# Reading a Nanobody Interface, One Swap at a Time

The target is crystal protein ET79 from Bacteroidota, and the chain used here may be only one domain of it. The binder is a nanobody, a single antibody domain that reaches its target mainly through three loops, CDR1, CDR2 and CDR3. Residues are numbered sequentially along each chain, not by an antibody scheme.

Target sequence: MARSVKMTVNNNTGKVLKLRPQEPVHGKFTSGPPATIEASGSWTCTTRTGGSYGPEGTVTYETDGGNTTVEFYYNHPVGSGASSYRVSANPSDSMGYEIKGSFKGHDQNITFELYPIS

Starting binder sequence: QVQLVESGGGLVQAGGSLRLSCAASGRAFFNYVMGWFRQAPGKERESVAAISGRRGTTHYADSVKGRFTISRDNSKNTVYLQMNSLKPEDTAVYYCAAQQQQLGLKIELYDYWGQGTQVTVSS

Modelled complex:
Amino acid sequence: MARSVKMTVNNNTGKVLKLRPQEPVHGKFTSGPPATIEASGSWTCTTRTGGSYGPEGTVTYETDGGNTTVEFYYNHPVGSGASSYRVSANPSDSMGYEIKGSFKGHDQNITFELYPIS
Amino acid sequence: QVQLVESGGGLVQAGGSLRLSCAASGRAFFNYVMGWFRQAPGKERESVAAISGRRGTTHYADSVKGRFTISRDNSKNTVYLQMNSLKPEDTAVYYCAAQQQQLGLKIELYDYWGQGTQVTVSS
Repeated sequence: MARSVKMTVNNNTGKVLKLRPQEPVHGKFTSGPPATIEASGSWTCTTRTGGSYGPEGTVTYETDGGNTTVEFYYNHPVGSGASSYRVSANPSDSMGYEIKGSFKGHDQNITFELYPIS
Repeated sequence: QVQLVESGGGLVQAGGSLRLSCAASGRAFFNYVMGWFRQAPGKERESVAAISGRRGTTHYADSVKGRFTISRDNSKNTVYLQMNSLKPEDTAVYYCAAQQQQLGLKIELYDYWGQGTQVTVSS
């Protein structure tokens, strides 16, 4: 059974995010990460045809001239394994974030909300 | 690199109430999902409740819904568990835990743990 994850970043930081190009560890992008995210951007990763692994990977964006990064990790395994998602900012207190979604089902929609530090 | 310290445990009669606190140290508390877990003697550690960092969205184990309330105060880096209508089966060591992943009750999501505080509910 195929697995898919659509990931949406809602960027409320007031900063433009620029993509560091990456390929998934497992799966393939059917809609690739946008080169920049101003207000919102999304990508979708799915099981490769004939593949044994669900979507997994990291998408990293940078801002502040490369001095700040934010990394979005996703893992939606086939079988009974639990899906997991993580946001990692460097510096760790450079932005706020929250992960939203039901985290259930074969085709998941995950939202990463980003906020400024005030 | 978060340190967690629970307090507020003790002995209480069935039907009573108790409020647990968990003081967190470390940077960016507002980004952490916080949870309460418990472990009774001879049993596996089980989830009780979880709360998201910024929105305060909550999830509860079925066994405590309607009786327990998780809350947080990000200005004090503190998470609370208000336990009402306590039963002898609520007797356990209660643990505060933290994680930076999605909101959830699954124990494997949690990276940081406190030392625990004992809650004893007498009949």

The site on the target combines strands (Ser84 to Val87, Gly96 to Lys100, Glu113 and Tyr115) with nearby loops (including Ala82, Ser83, Ser92, Asp93, Met95, Phe103 and Ile117). It offers exposed backbone, aromatic rings, greasy patches and charges of both signs.

Structures and outcomes alike are computed, not measured: every effect reported here rests on how a structure prediction model rates the interface. Each mutant is compared with the reference, the best design so far, which at first is the starting binder.

## 1. Asn31→Val in CDR1

Is it true that Asn31→Val would leave binding to the target unaffected?

Prediction: No, binding drops. In the reference, the binder's Asn31 side chain hydrogen-bonds to the target backbone at Met95 and Tyr97 and rests against Gly96 and Tyr97. Val31 cannot be placed reliably. A likely reason is that valine's nonpolar side chain cannot make those hydrogen bonds. The reference stays the starting binder.

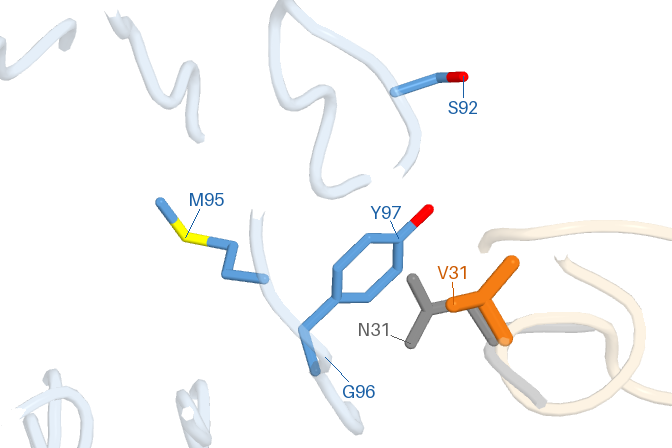
Asn31→Val laid onto the earlier design's pose, near target residues Met95, Gly96 and Tyr97; the old side chain is gray, the new one orange and the target's residues blue. Dashes in these pictures mark polar contacts in a single prediction; the text goes by what most predictions agree on, which may be fewer bonds.

## 2. Arg27→Gly in CDR1 with Gln102→Leu in CDR3

If the Arg27→Gly, Gln102→Leu variant were made, would it lose grip on the target?

Prediction: Yes, its grip loosens. The binder's Arg27 forms a salt bridge with the target's Asp93. Its Gln102 side chain hydrogen-bonds to the backbone of Ser83 and Tyr85 and lies against Ile99 and Phe103. Neither replacement settles into a dependable position. Glycine has no charge to offer and leucine no polar group, so both swaps may contribute; the pair cannot say how much each matters. The reference is unchanged.

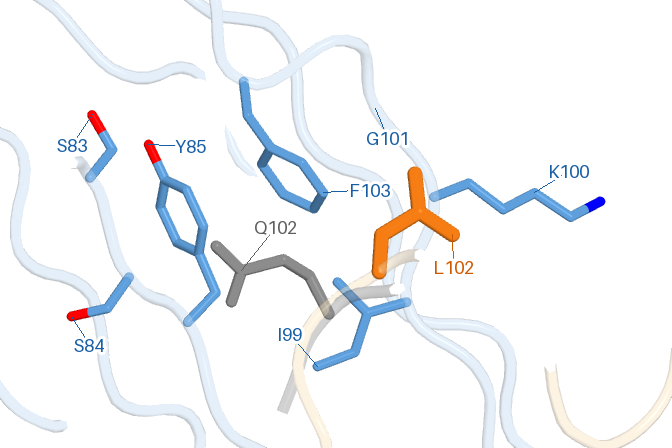
The Gln102→Leu swap beside target residues Ser83, Tyr85, Ile99 and Phe103.

## 3. Arg54→Phe in CDR2

Would Arg54→Phe make the binder better?

Prediction: Probably, yes. Both the old arginine and the new phenylalanine sit against the target's Gly96 and Tyr115. Elsewhere, the binder's Arg55 gains contact with Tyr115, while Phe30 loses Gly96 and Gln100 loses a hydrogen bond to Tyr97. One plausible reason for the gain is that an aromatic ring suits the neighboring tyrosine better than a charged chain does. Phe54 is carried forward in the new reference.

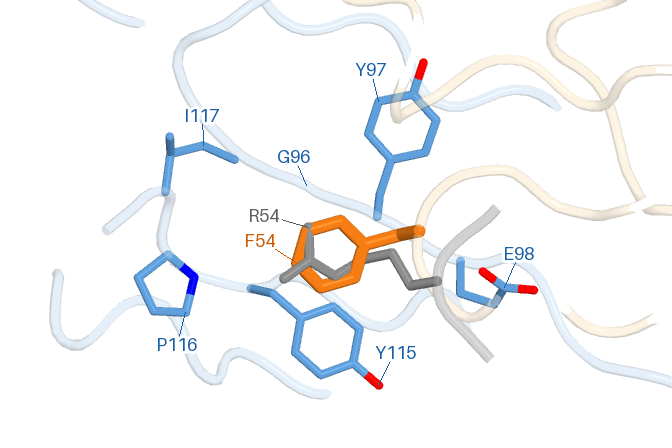
Arg54→Phe beside target residues Gly96 and Tyr115.

## 4. Arg27→Thr in CDR1 with Gln102→Met in CDR3

Describe the binding consequence of the Arg27→Thr, Gln102→Met variant.

Prediction: Decline, and a large one. The reference again has Arg27 paired with the target's Asp93, and Gln102 bonded to the backbone of Ser83 and Tyr85 beside Ile99 and Phe103. The model gives neither new side chain a trustworthy placement. Threonine lacks arginine's charge and methionine lacks glutamine's amide, which may explain the loss, though the two effects remain entangled. The Phe54 design stays the reference.

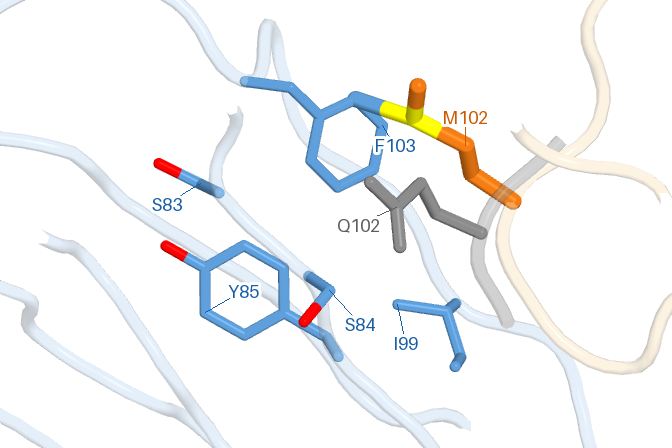
The Gln102→Met swap beside target residues Ser83, Tyr85, Ile99 and Phe103.

## 5. Ser52→Arg in CDR2 with Gln100→Pro in CDR3

Is it true that Ser52→Arg with Gln100→Pro would leave binding to the target unaffected?

Prediction: Yes, essentially unaffected. Ser52 gives up its hydrogen bond to the target's Glu98, and Arg52 makes only light contact with Glu98, Ile99 and Phe103. Gln100 leaves Arg86, and Pro100 grazes Tyr97. Around them, Phe54 gains backbone hydrogen bonds to Glu98 and Tyr97, while the Gln102 side chain trades the backbone of Ser83 and Tyr85 for that of Tyr97 and leaves Phe103. Gains and losses may roughly cancel. Neither swap is kept.

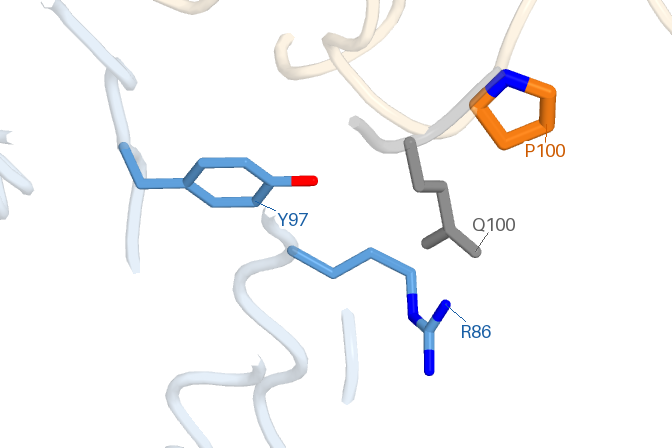
The Gln100→Pro swap beside target residues Arg86 and Tyr97.

## 6. Gln101→Arg in CDR3

If the Gln101→Arg variant were made, would it lose grip on the target?

Prediction: No, its grip tightens. In the reference, the binder's Gln101 hydrogen-bonds to the target's Ser84 and lies against Arg86. Arg101 gives up both and rests on Tyr85 instead. That exchange does not clearly explain a gain, so the cause stays open. Arg101 joins Phe54 in the new reference.

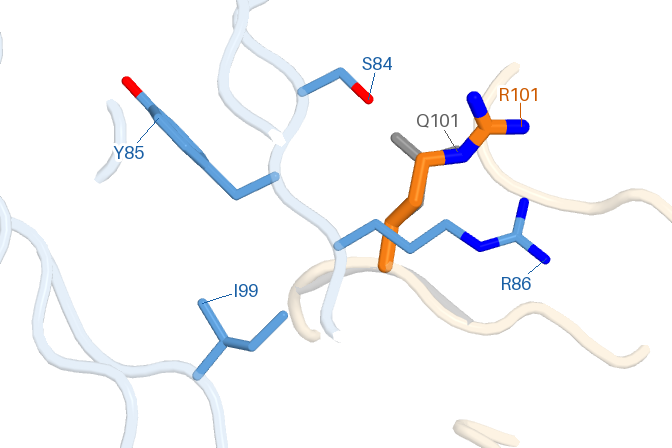
Gln101→Arg beside target residues Ser84, Tyr85 and Arg86.

## 7. Phe30→Val in CDR1

Would Phe30→Val make the binder better?

Prediction: Probably not; it looks worse. The binder's Phe30 sits against the target's Asp93 and Ile117. Val30 keeps only a faint contact with Ile117. Valine is smaller and has no ring, so it probably covers less of this patch. The reference keeps Phe30.

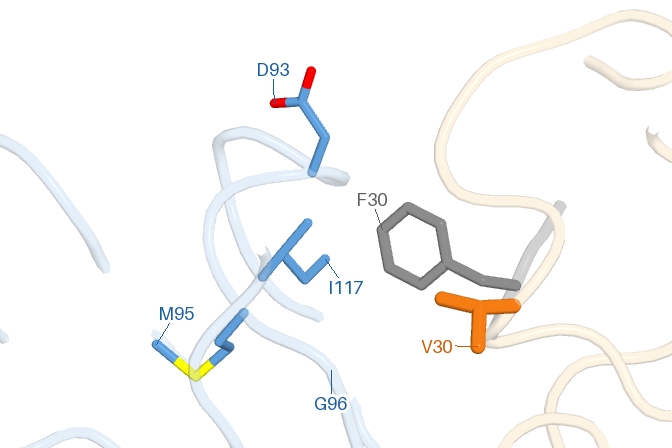
Phe30→Val beside target residues Asp93 and Ile117.

## 8. Phe54→Tyr in CDR2 with Gln102→Leu in CDR3

Describe the binding consequence of the Phe54→Tyr, Gln102→Leu variant.

Prediction: Decline, again a large one. Phe54 rests on the target's Gly96 and Tyr115, while Gln102 holds the backbone of Ser83 and Tyr85. Both replacements end up without a reliable position. Losing glutamine's polar group is a plausible contributor, but this mutant cannot show whether Tyr54 would be harmful alone. The reference stands.

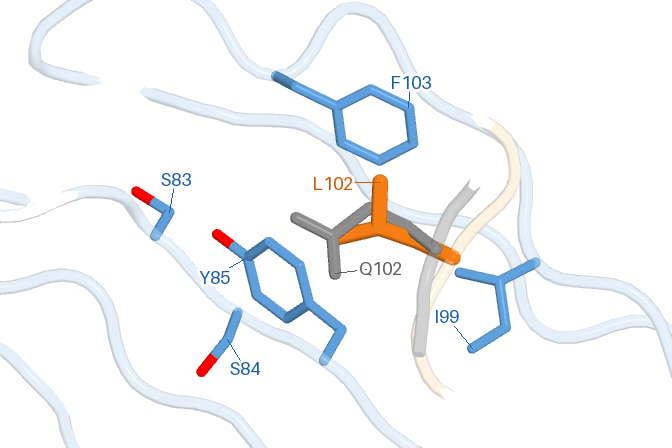
The Gln102→Leu swap beside target residues Ser83, Tyr85, Ile99 and Phe103.

## 9. Ser52→Asp with Arg55→Asp, both in CDR2

Is it true that Ser52→Asp with Arg55→Asp would leave binding to the target unaffected?

Prediction: No, binding drops a long way. Ser52 hydrogen-bonds to the target's Glu98. Arg55 has a backbone hydrogen bond to Glu98 and a salt bridge with Glu113, although it also sits near the like-charged Lys100. Neither aspartate can be placed with any certainty. Two added negative charges near Glu98 and Glu113 probably meet repulsion, but the swaps cannot be judged separately. The reference does not move.

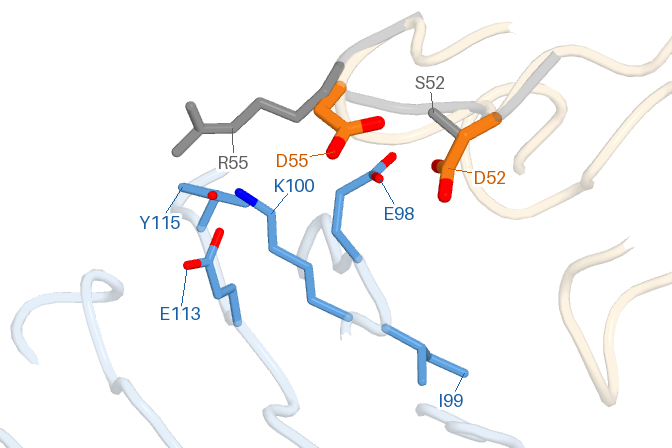
Ser52→Asp and Arg55→Asp laid onto the earlier design's pose, near target residues Glu98, Lys100, Glu113 and Tyr115.

## 10. Phe54→Trp in CDR2

If the Phe54→Trp variant were made, would it lose grip on the target?

Prediction: No, its grip stays the same. Trp54 keeps the contacts with the target's Gly96 and Tyr115, and adds Glu98, Ile117 and a backbone hydrogen bond to Glu98. The longer contact list brings no predicted gain. Perhaps phenylalanine already supplies most of what an aromatic ring can offer here. Phe54 remains in the reference.

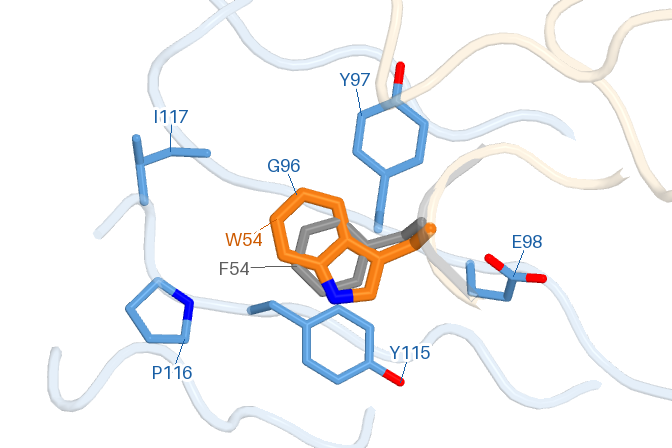
Phe54→Trp beside target residues Gly96, Glu98, Tyr115 and Ile117.

## 11. Ala28→Tyr in CDR1 with Gln102→Phe in CDR3

Would Ala28→Tyr with Gln102→Phe make the binder better?

Prediction: Probably not; it looks far worse. The small Ala28 lies against the target's Ser92 and Asp93, and Gln102 makes its usual bonds to the backbone of Ser83 and Tyr85. Neither bulky newcomer finds a dependable pose. Phenylalanine cannot replace glutamine's side-chain hydrogen bonds, and tyrosine may be too large for its spot; the shares are unknown. The reference is kept.

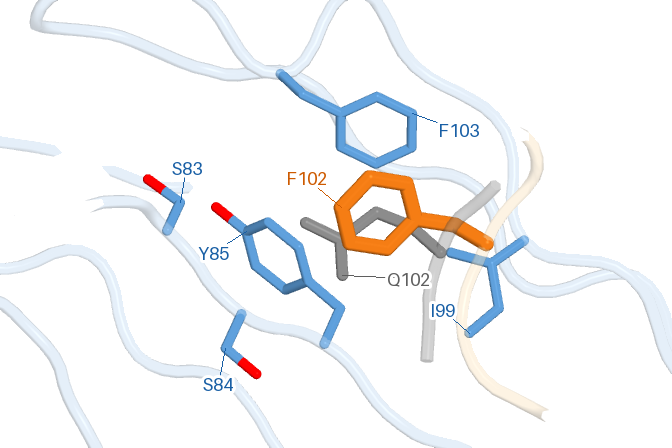
The Gln102→Phe swap beside target residues Ser83, Tyr85, Ile99 and Phe103.

## 12. Arg55→Glu with Gly56→Lys, both in CDR2

Describe the binding consequence of the Arg55→Glu, Gly56→Lys variant.

Prediction: Improvement. Arg55 pairs with the target's Glu113 but sits near the like-charged Lys100. Glu55 instead forms a salt bridge with Lys100 and a hydrogen bond to Tyr115, and keeps the backbone hydrogen bond to Glu98, despite now sharing that residue's charge. Position 56 has no lasting target contact before or after. The new pairing with Lys100 may help, yet Lys56 cannot be ruled out as a contributor. Both swaps enter the reference, alongside Phe54 and Arg101.

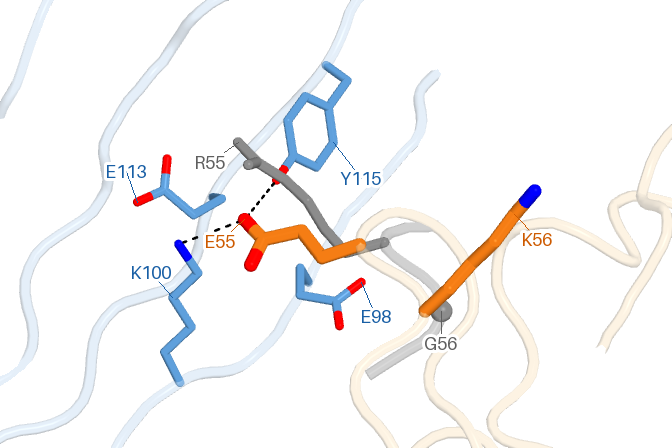
Arg55→Glu and Gly56→Lys near target residues Glu98, Lys100, Glu113 and Tyr115.

## 13. Lys106→Asn in CDR3

Is it true that Lys106→Asn would leave binding to the target unaffected?

Prediction: Yes, essentially unaffected. Lys106 only brushes the target's Ala82, and Asn106 has no stable contact at all. Nearby, Glu55 gains contact with Tyr115 while Gln102 loses a backbone-to-backbone hydrogen bond with Tyr85. So slight a contact probably had little to contribute. The reference retains Lys106.

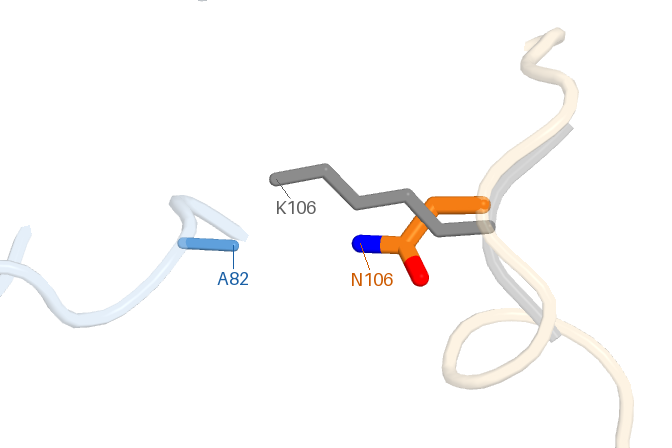
Lys106→Asn beside target residue Ala82.

## 14. Arg101→Gln in CDR3

If the Arg101→Gln variant were made, would it lose grip on the target?

Prediction: Yes, its grip loosens greatly. This swap restores the starting residue within the current reference. Arg101 rests on the target's Tyr85 and Arg86, even though its charge matches that of Arg86. Gln101 keeps Tyr85 but loses Arg86. Such a small change in contacts does not account for so large a predicted drop. Arg101 stays.

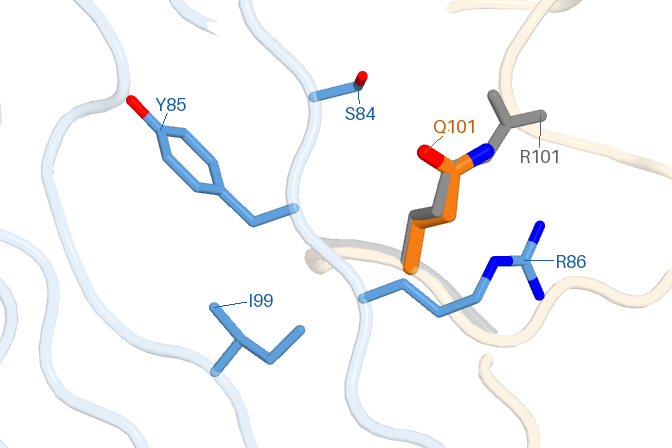
Arg101→Gln beside target residues Tyr85 and Arg86.

## 15. Ser52→Gly in CDR2

Would Ser52→Gly make the binder better?

Prediction: Probably not; it looks worse. Ser52 hydrogen-bonds to the target's Glu98, whereas Gly52 merely skims it. Glycine has no side chain with which to make that bond, the likeliest reason for the loss. Ser52 remains in the reference.

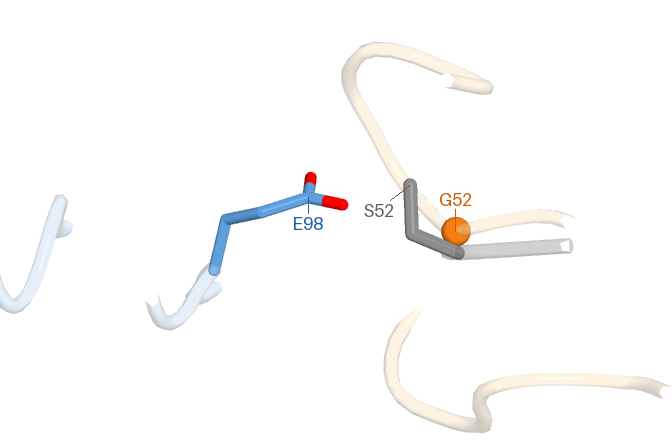
Ser52→Gly beside target residue Glu98.

## 16. Leu103→Ile in CDR3

Describe the binding consequence of the Leu103→Ile variant.

Prediction: None. Leucine and isoleucine each make the same marginal contact with the target's Phe103. They are alike in size and greasiness, so little would be expected to change. The reference keeps Leu103.

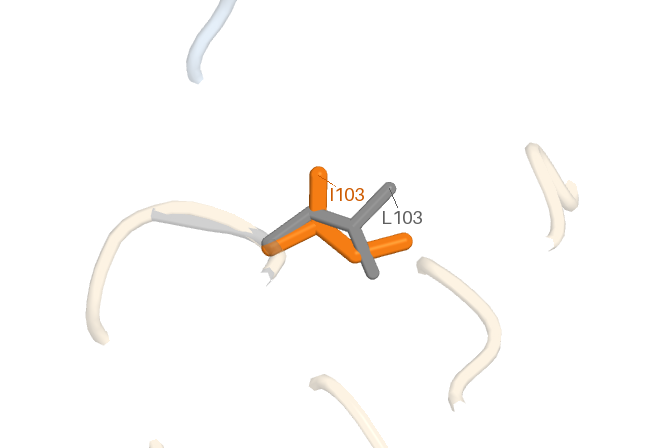
Leu103→Ile, with no target residue close enough to be drawn.

## 17. Phe30→Pro in CDR1

Is it true that Phe30→Pro would leave binding to the target unaffected?

Prediction: No, binding drops. Phe30 sits against the target's Asp93, Gly96 and Ile117, while Pro30 holds no lasting contact. Gln102 also loses its backbone-to-backbone hydrogen bond with Tyr85. Proline lacks the broad aromatic ring that covers this patch, which probably matters. The reference keeps Phe30.

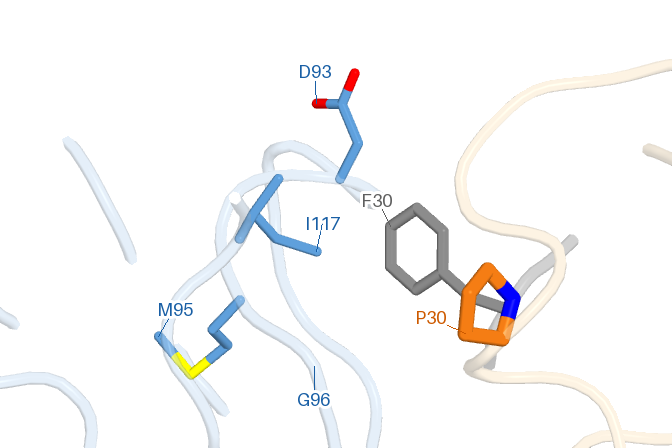
Phe30→Pro beside target residues Asp93, Gly96 and Ile117.

## The final design

The best design carries Arg54→Phe, Arg55→Glu, Gly56→Lys and Gln101→Arg. It is predicted to bind far better than the starting binder, though the model is only moderately sure of the interface.

Final binder sequence: QVQLVESGGGLVQAGGSLRLSCAASGRAFFNYVMGWFRQAPGKERESVAAISGFEKTTHYADSVKGRFTISRDNSKNTVYLQMNSLKPEDTAVYYCAAQQRQLGLKIELYDYWGQGTQVTVSS

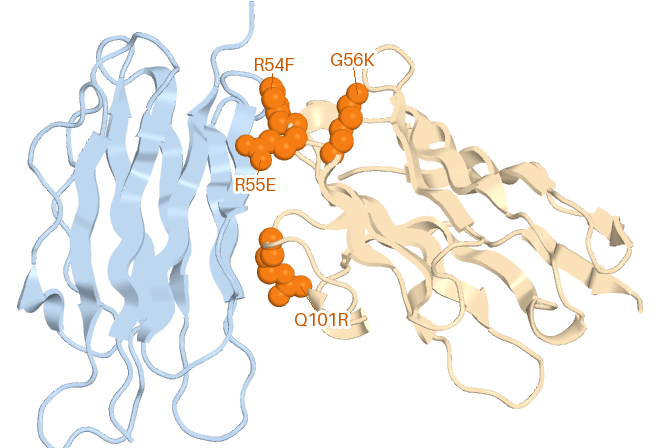
The whole final complex, with the target in pale blue, the binder in pale orange and the side chains that differ from the start as orange spheres.

## What this target wants from a binder

In CDR1, the predictions favor a polar side chain at position 31 that can reach the target backbone at Met95 and Tyr97, and a large aromatic at position 30 against Asp93 and Ile117. Valine looks worse at both, and proline looks worse at 30.

In CDR2, they favor an aromatic at position 54 beside Gly96 and Tyr115. Phenylalanine and tryptophan look equal, while tyrosine was tried only alongside another swap. Serine suits position 52 next to Glu98: glycine looks worse, and arginine was tolerated only in a pair. Glutamate at 55, facing Lys100, looks promising together with Lys56, but their shares are unresolved. Aspartates at 52 and 55 together are best avoided.

In CDR3, arginine is favored over glutamine at position 101 in both backgrounds tested, for reasons the contacts leave unclear. Glutamine at 102 appears worth keeping for its bonds to the backbone of Ser83 and Tyr85. Every mutant with leucine, methionine or phenylalanine there looks worse, although each carried a second swap. Positions 103 and 106 seem to matter little for the changes tried.

The broader lesson is to match polar groups to exposed backbone, rings to the greasy and aromatic patches, and charges to their opposites, and not to assume that more contacts mean a better predicted binder.